# Substitutions in a minibinder against Alicyclobacillus CheW

The target was CheW from Alicyclobacillus, a chemotaxis protein that couples receptors to the kinase CheA. The site lay mostly on its β-strands, with a short helical segment alongside, and the binder was an 85-residue miniprotein. Binding was never measured, and all structures and outcomes here were computed predictions.

Target sequence: MSDFQAVVFRLGEYQFAADARQVVSIERCAAVQPVPGTLPSIKGVVSRGDEVLPVFDLAEQFGYVSGRDGDQLERSETKLVVVNTDGCKVALAVDDVIDIVQLDDERMVPPPDLVGGVEARYLLGVVGGPEKPVVLMNLERVLSDVQVAQLKQVQERVRG

Starting binder: HTVVVTVDFDGYVFEITIEIDGDDVTVTVELLRPGDPDDDVLGYRVIVDDPDDPDVEWLIFILIFIEEEDGEIELEVKVRVLKRQ

This is the structural model for those sequences.
Amino acid sequence: MSDFQAVVFRLGEYQFAADARQVVSIERCAAVQPVPGTLPSIKGVVSRGDEVLPVFDLAEQFGYVSGRDGDQLERSETKLVVVNTDGCKVALAVDDVIDIVQLDDERMVPPPDLVGGVEARYLLGVVGGPEKPVVLMNLERVLSDVQVAQLKQVQERVRG
Amino acid sequence: HTVVVTVDFDGYVFEITIEIDGDDVTVTVELLRPGDPDDDVLGYRVIVDDPDDPDVEWLIFILIFIEEEDGEIELEVKVRVLKRQ
């Protein structure tokens, strides 16, 4: 597959992108219900119809913010990018959603060691050359096996 | 082949009409009911099976930018279509 789409989002001053095939929806962050005993970046859950989605704060995960709760997420114009990765549906809190772009997979190059404080192991690569680079995030690496297990348990506790 | 989806986000109701004719995909977004007038962005993914080939899927990504000015709502809609086998 040589062409794909990516959702461009902002964390702090930097832009990253995620493969749109993993993205289910994008919405304003509202009504986050806290769940105790979780990893710091897991801020609680939101309800969408019959679904309960755990909220994972990417900006906090990568050190752009610290200690913000669900009320702060709601007031900060934070967006939820709902993704489905490895059968786990998670609401990723990002600072904004900028665009959706079409990219050429064959033109992806390896990422540099660090982009905006995000290490290369969390990145799939860079597309678009030096004038308009699109930095792709590796959501499977960002949401490690431990984090996914925790997110699933949070979701199950709230569902009953 | 035509698929109609009604989407309710944060008080807004959109009707998304997806028409697939061979390799031609047309997407229309209609605002049926406005929500609170505020700047926002909403996104939705629709997966539609190709009517003629069960091994082919169409992924349609709809990104809706909502701009408010003086109580008026304006929409900017970006649509991306991917054929997947």

Below, target residues are marked as CheW's, and all others belong to the binder. At the start, the binder's fourth strand formed backbone hydrogen bonds with CheW Val24 and Ile26, while its fifth and sixth strands lay against CheW Val97 to Ile100. Each variant was built from the running best.

## Asp10→Asn

Asp10, in a loop, formed a salt bridge with CheW Arg28. Taken alone, the Asp10→Asn variant was predicted to bind about as tightly as the starting design, which was retained. The uncharged amide only grazed that arginine, suggesting that the salt bridge had contributed little.

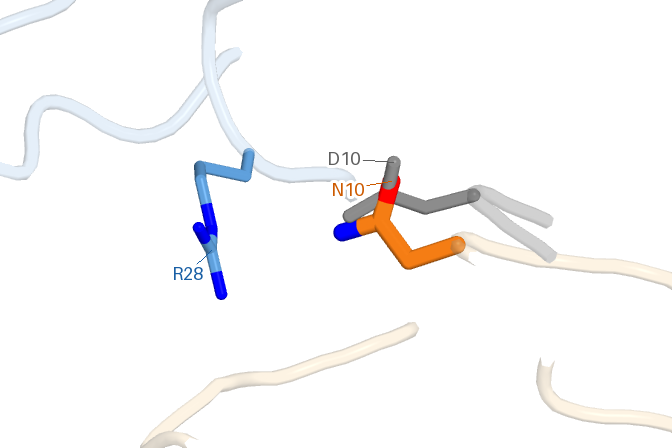
Asp10→Asn beside CheW Arg28, with the old side chain in gray, the new one in orange and target residues in blue. Each close-up shows one of several predicted models, with close polar atoms joined by dashes; only those that persist from model to model count as bonds in the text.

## Leu59→Ser

Leu59, on the fifth strand, brushed CheW Arg21. Against the target, the variant performed on par with the running best in the prediction and was not kept. Ser59 had no persistent target contact, and Arg45 traded backbone partners, from CheW Arg21 and Val24 to Ala20 and Val23. The leucine was probably too peripheral to matter much.

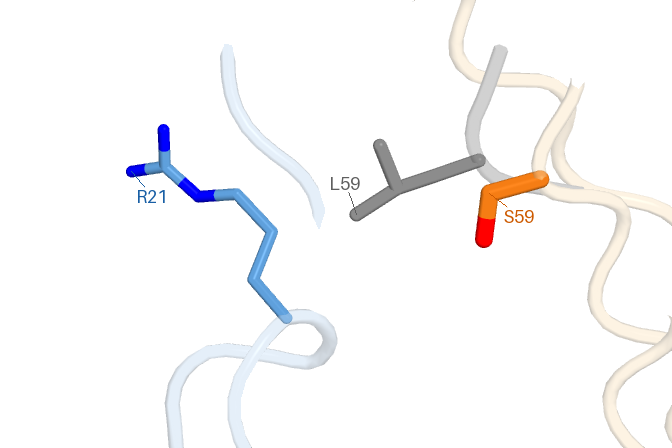
Leu59→Ser with CheW Arg21.

## Arg80→His

Arg80, on the sixth strand, rested against CheW Gln5 and Ile100 and hydrogen-bonded to the latter's backbone. The substitution sharply reduced predicted affinity and was discarded. His80 kept those contacts and added CheW Val101, so the contacts did not explain the loss. Arginine's reach or positive charge, close to CheW Asp99, may have mattered.

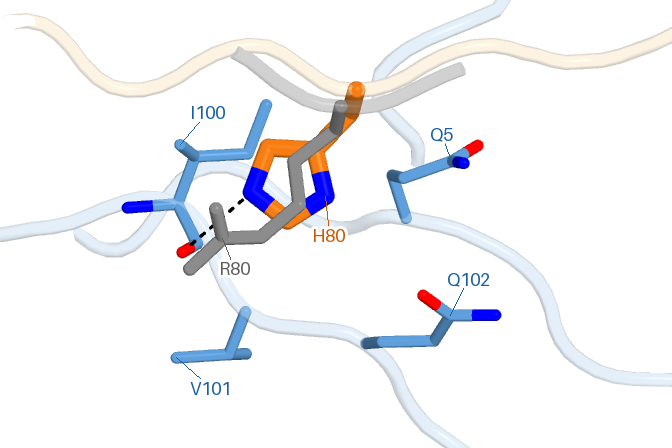
Arg80→His with CheW Gln5, Ile100, Val101 and Gln102.

## Arg45→Leu/Leu63→Phe/Arg80→Lys/Leu82→Pro

All four positions lay on strands. Arg45 hydrogen-bonded to CheW Arg21 and Val24, Leu63 contacted CheW Val97, Asp99 and Ile100, Arg80 held CheW Gln5 and Ile100, and Leu82 leaned on CheW Arg21. The mutant looked like a large step backward in the prediction and was dropped. It could not be placed reliably on the target. Proline tends to disrupt strands, but no single substitution could be blamed.

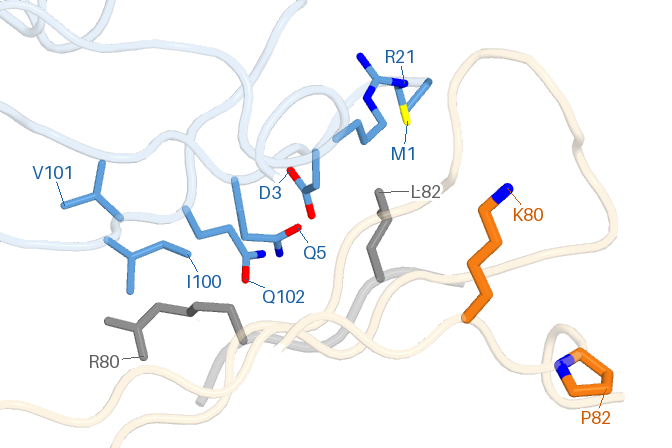
Arg80→Lys and Leu82→Pro, overlaid on the earlier design's pose, near CheW Gln5, Arg21 and Ile100.

## Asp38→Asn

Asp38 sat in a loop without lasting contact with the target. The substitution had a neutral influence on predicted binding and was not adopted. Asn38 also stayed clear of CheW, which probably left little for the change in charge to affect.

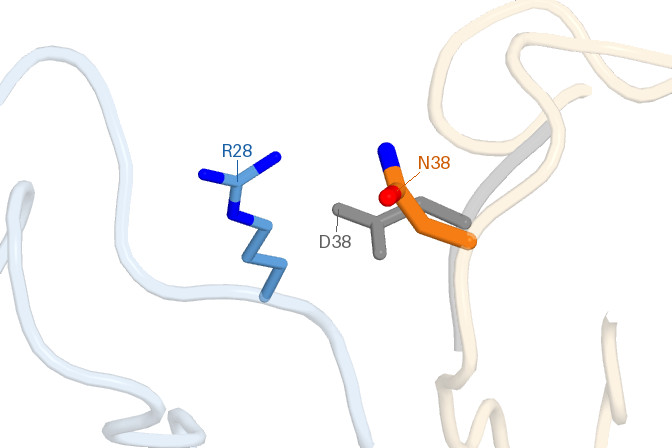
Asp38→Asn with CheW Arg28.

## Asp8→Val/Arg33→Pro/Asp52→Asn/Phe61→Met

Asp8 and Arg33, on strands, and Asp52, in a loop, had no regular target partners. Phe61, on the fifth strand, lay against CheW Ala20, Arg21 and Ile100. This set fell far short of the running best in the prediction and was rejected. No dependable binding arrangement emerged. Losing the aromatic ring or putting proline in a strand could each have contributed, but the effects were not separated.

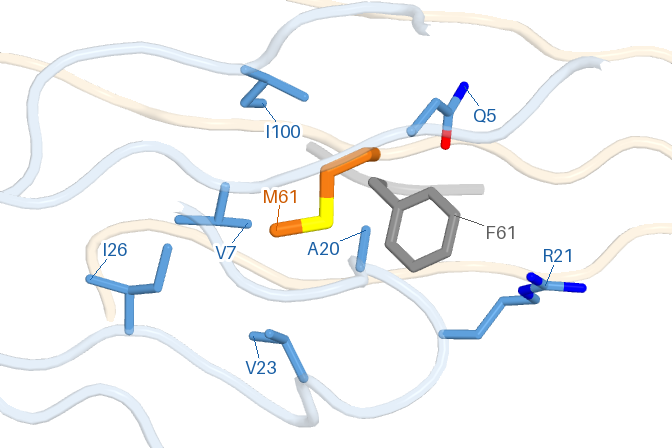
Phe61→Met among CheW Val7, Ala20, Arg21, Val23, Ile26 and Ile100.

## Tyr44→Arg

Tyr44, on the fourth strand, made glancing contact with CheW Val24. Taken alone, the Tyr44→Arg variant was predicted to bind more tightly, and it became the running best. Arg44 only skimmed CheW Val24 and Ser25, too little to explain the gain. The benefit may have been indirect: Phe61 moved from CheW Ala20 toward the hydrophobic Val23 and Ile26, and Lys78 reached CheW Ile100.

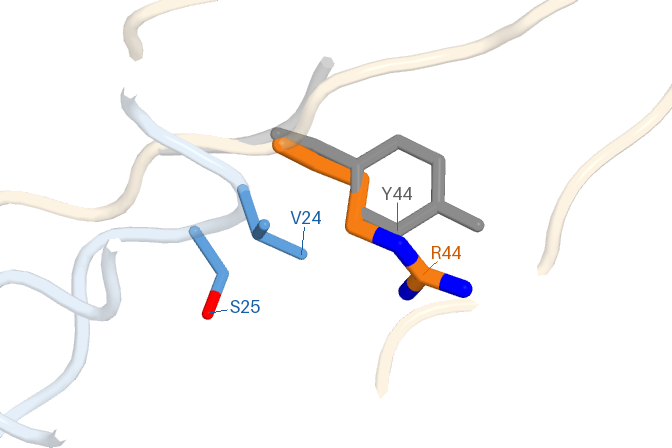
Tyr44→Arg with CheW Val24 and Ser25.

## Asp10→Ala

In the new running best, Asp10 touched CheW Arg28 only lightly. Against the target, the variant was predicted to perform worse, so Asp10 stayed. Ala10 lost that contact. Pro37 and Asp40 gained hydrogen bonds to CheW Arg28, but Val41 left CheW Lys79 and Val97. Since asparagine had been tolerated, the loop may have needed a polar side chain more than a charge.

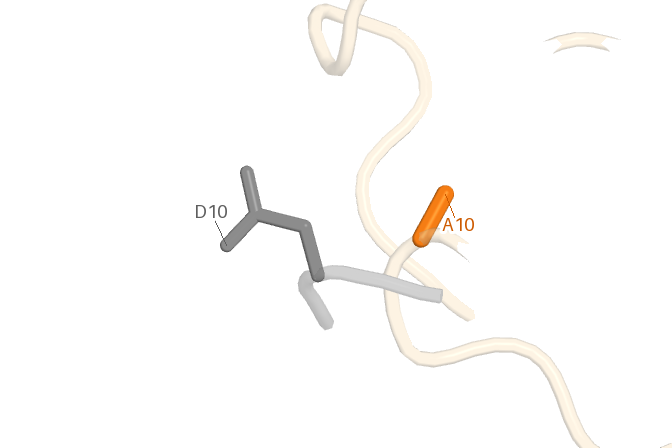
Asp10→Ala with the old binder overlaid on the new pose, and no target residue near enough to draw.

## Leu82→Gln

Leu82, on the sixth strand, now nestled against CheW Gln5, Ala20 and Arg21. The substitution greatly reduced predicted affinity and was set aside. Gln82 hydrogen-bonded to the backbone of CheW Gln5 but gave up the leucine's packing, while Val41 lost CheW Lys79 and Val97. In this background, the new bond apparently could not offset those losses.

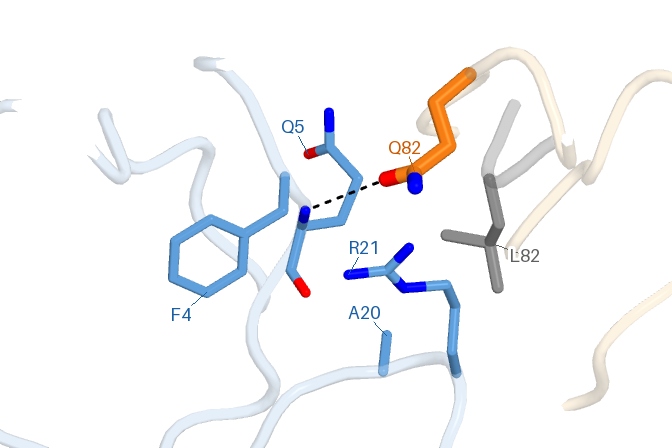
Leu82→Gln with CheW Phe4, Gln5, Ala20 and Arg21.

## Phe9→Leu/Asp10→Asn/Asp40→Asn/Leu82→Gln

Phe9, on the first strand, lay against CheW Glu27 and Arg28. In the loops, Asp10 grazed CheW Arg28 and Asp40 formed a salt bridge with CheW Lys79. Leu82 contacted CheW Gln5, Ala20 and Arg21. The mutant looked like an improvement in the prediction, and all four substitutions were carried forward.

Leu9 and Asn10 had no stable contacts, while Asn40 hydrogen-bonded to CheW Glu77 and Lys79. Gln82 again bonded to the backbone of CheW Gln5 and now also touched CheW Phe4. This time Val41 kept its partners. No single change earned the credit, but the effect of Gln82 appeared to depend on the accompanying substitutions.

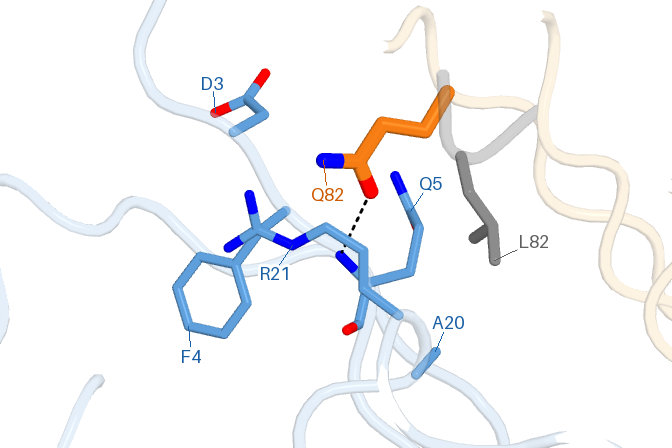
Leu82→Gln with CheW Asp3, Phe4, Gln5, Ala20 and Arg21.

## Leu63→Met

Leu63, on the fifth strand, covered CheW Val97, Asp99 and Ile100. Methionine within this binding region disfavored predicted binding, and leucine was retained. Met63 kept those partners and added CheW Val7, while neighboring Phe61 shifted from CheW Gln5, Ala20 and Arg21 to Val23 and Ile26. The contacts gave no clear explanation, though the longer, more flexible chain may have fitted less snugly.

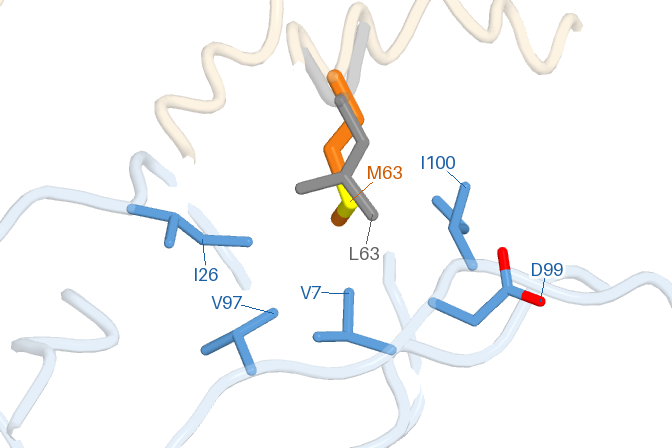
Leu63→Met with CheW Val7, Ile26, Val97, Asp99 and Ile100.

## Asp39→Ser

Asp39, in a loop, formed a salt bridge with CheW Arg28. The variant outperformed the running best in the prediction and replaced it. Ser39 scarcely reached the arginine, but Leu9 and Asn10 settled against CheW Glu27, and Asn10 hydrogen-bonded to the backbone of CheW Arg28. Removing a charge from this acidic loop may have let the binder sit closer to CheW Glu27.

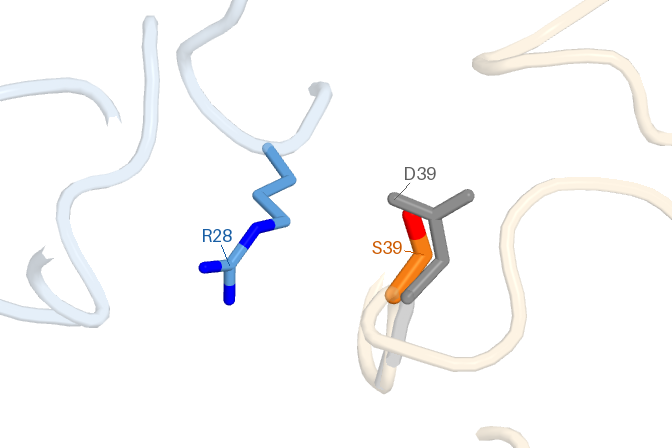
Asp39→Ser with CheW Arg28.

## Leu9→Tyr/Val41→Phe/Arg45→His/Leu63→Ile

Among these strand residues, Leu9 contacted CheW Glu27, Val41 met CheW Lys79 and Val97, Arg45 bonded to CheW Arg21 and Val24, and Leu63 lay on CheW Asp99 and Ile100. Taken together, the changes were predicted to make binding far weaker, and none was kept. The variant's placement on CheW was uncertain. Bulkier rings might have crowded the interface, but the cause was not isolated.

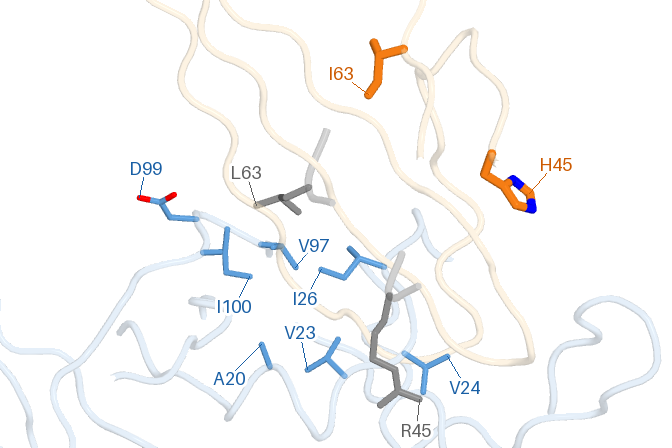
Arg45→His and Leu63→Ile, overlaid on the earlier design's pose, near CheW Val24, Ile26, Val97 and Ile100.

## Asp38→Ile

By now, loop residue Asp38 rested against CheW Arg28. Against the target, the variant was predicted to perform on par with the running best, which stood. Ile38 made the same contact. As with asparagine earlier, the result suggested that this position did not need an acid.

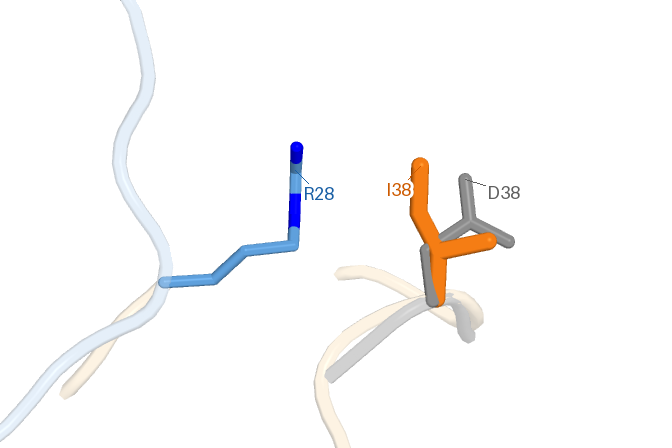
Asp38→Ile with CheW Arg28.

## Leu9→Ile/Asp38→Leu/Lys78→Trp/Arg80→Lys

Leu9 touched CheW Glu27, and Asp38 touched CheW Arg28. On the sixth strand, Lys78 formed a salt bridge with CheW Asp99, while Arg80 hydrogen-bonded to CheW Gln5 and the backbone of CheW Ile100. The substitutions strongly reduced predicted affinity and were discarded. Ile9 and Leu38 preserved their contacts. Trp78 exchanged the salt bridge for contact with CheW Ile100, and Lys80 lost the hydrogen bonds, merely resting on CheW Gln5. These polar losses were the likeliest cause, though neither substitution was tested alone.

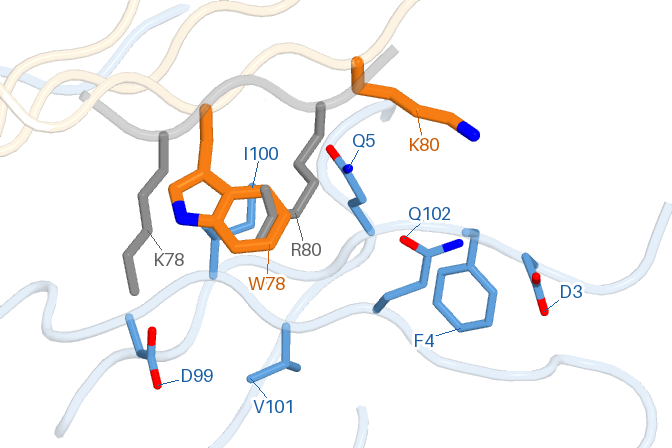
Arg80→Lys and Lys78→Trp with CheW Gln5, Asp99 and Ile100.

## The resulting design

The best design was the one produced by Asp39→Ser, carrying Phe9→Leu/Asp10→Asn/Asp39→Ser/Asp40→Asn/Tyr44→Arg/Leu82→Gln. It was predicted to bind far better than the starting design, with a confidently modelled interface.

Final binder: HTVVVTVDLNGYVFEITIEIDGDDVTVTVELLRPGDPDSNVLGRRVIVDDPDDPDVEWLIFILIFIEEEDGEIELEVKVRVQKRQ

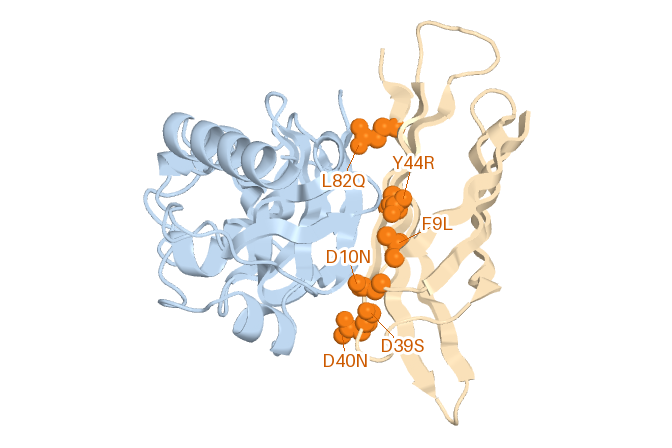
The whole final complex, with CheW in pale blue, the binder in pale orange and side chains that differ from the start as orange spheres.

## What this target wants from a binder

The predictions favored a binder that paired a strand with CheW, through the backbone of Gly43 and Arg45 to CheW Ile26 and Val24. Beside it lay hydrophobic side chains: Val41 on CheW Lys79 and Val97, Phe61 on CheW Val7, Val23, Ile26 and Ile100, Leu63 on CheW Asp99 and Ile100, and Phe65 on CheW Ile98. Long basic residues completed the interface, with Lys78 facing CheW Asp99 and Arg80 bonding to CheW Gln5 and Ile100. Of these positions, only 63 and 80 were tested singly, and they preferred leucine to methionine and arginine to histidine.

Near CheW Glu27 and Arg28, the predictions favored modest polar residues, such as Asn10 and Ser39, and did not require salt bridges. Arginine was preferred to tyrosine at position 44, while positions 38 and 59 tolerated their single substitutions. They argued against alanine at 10, glutamine at 82 without its accompanying changes, and replacing several of the central strand contacts at once.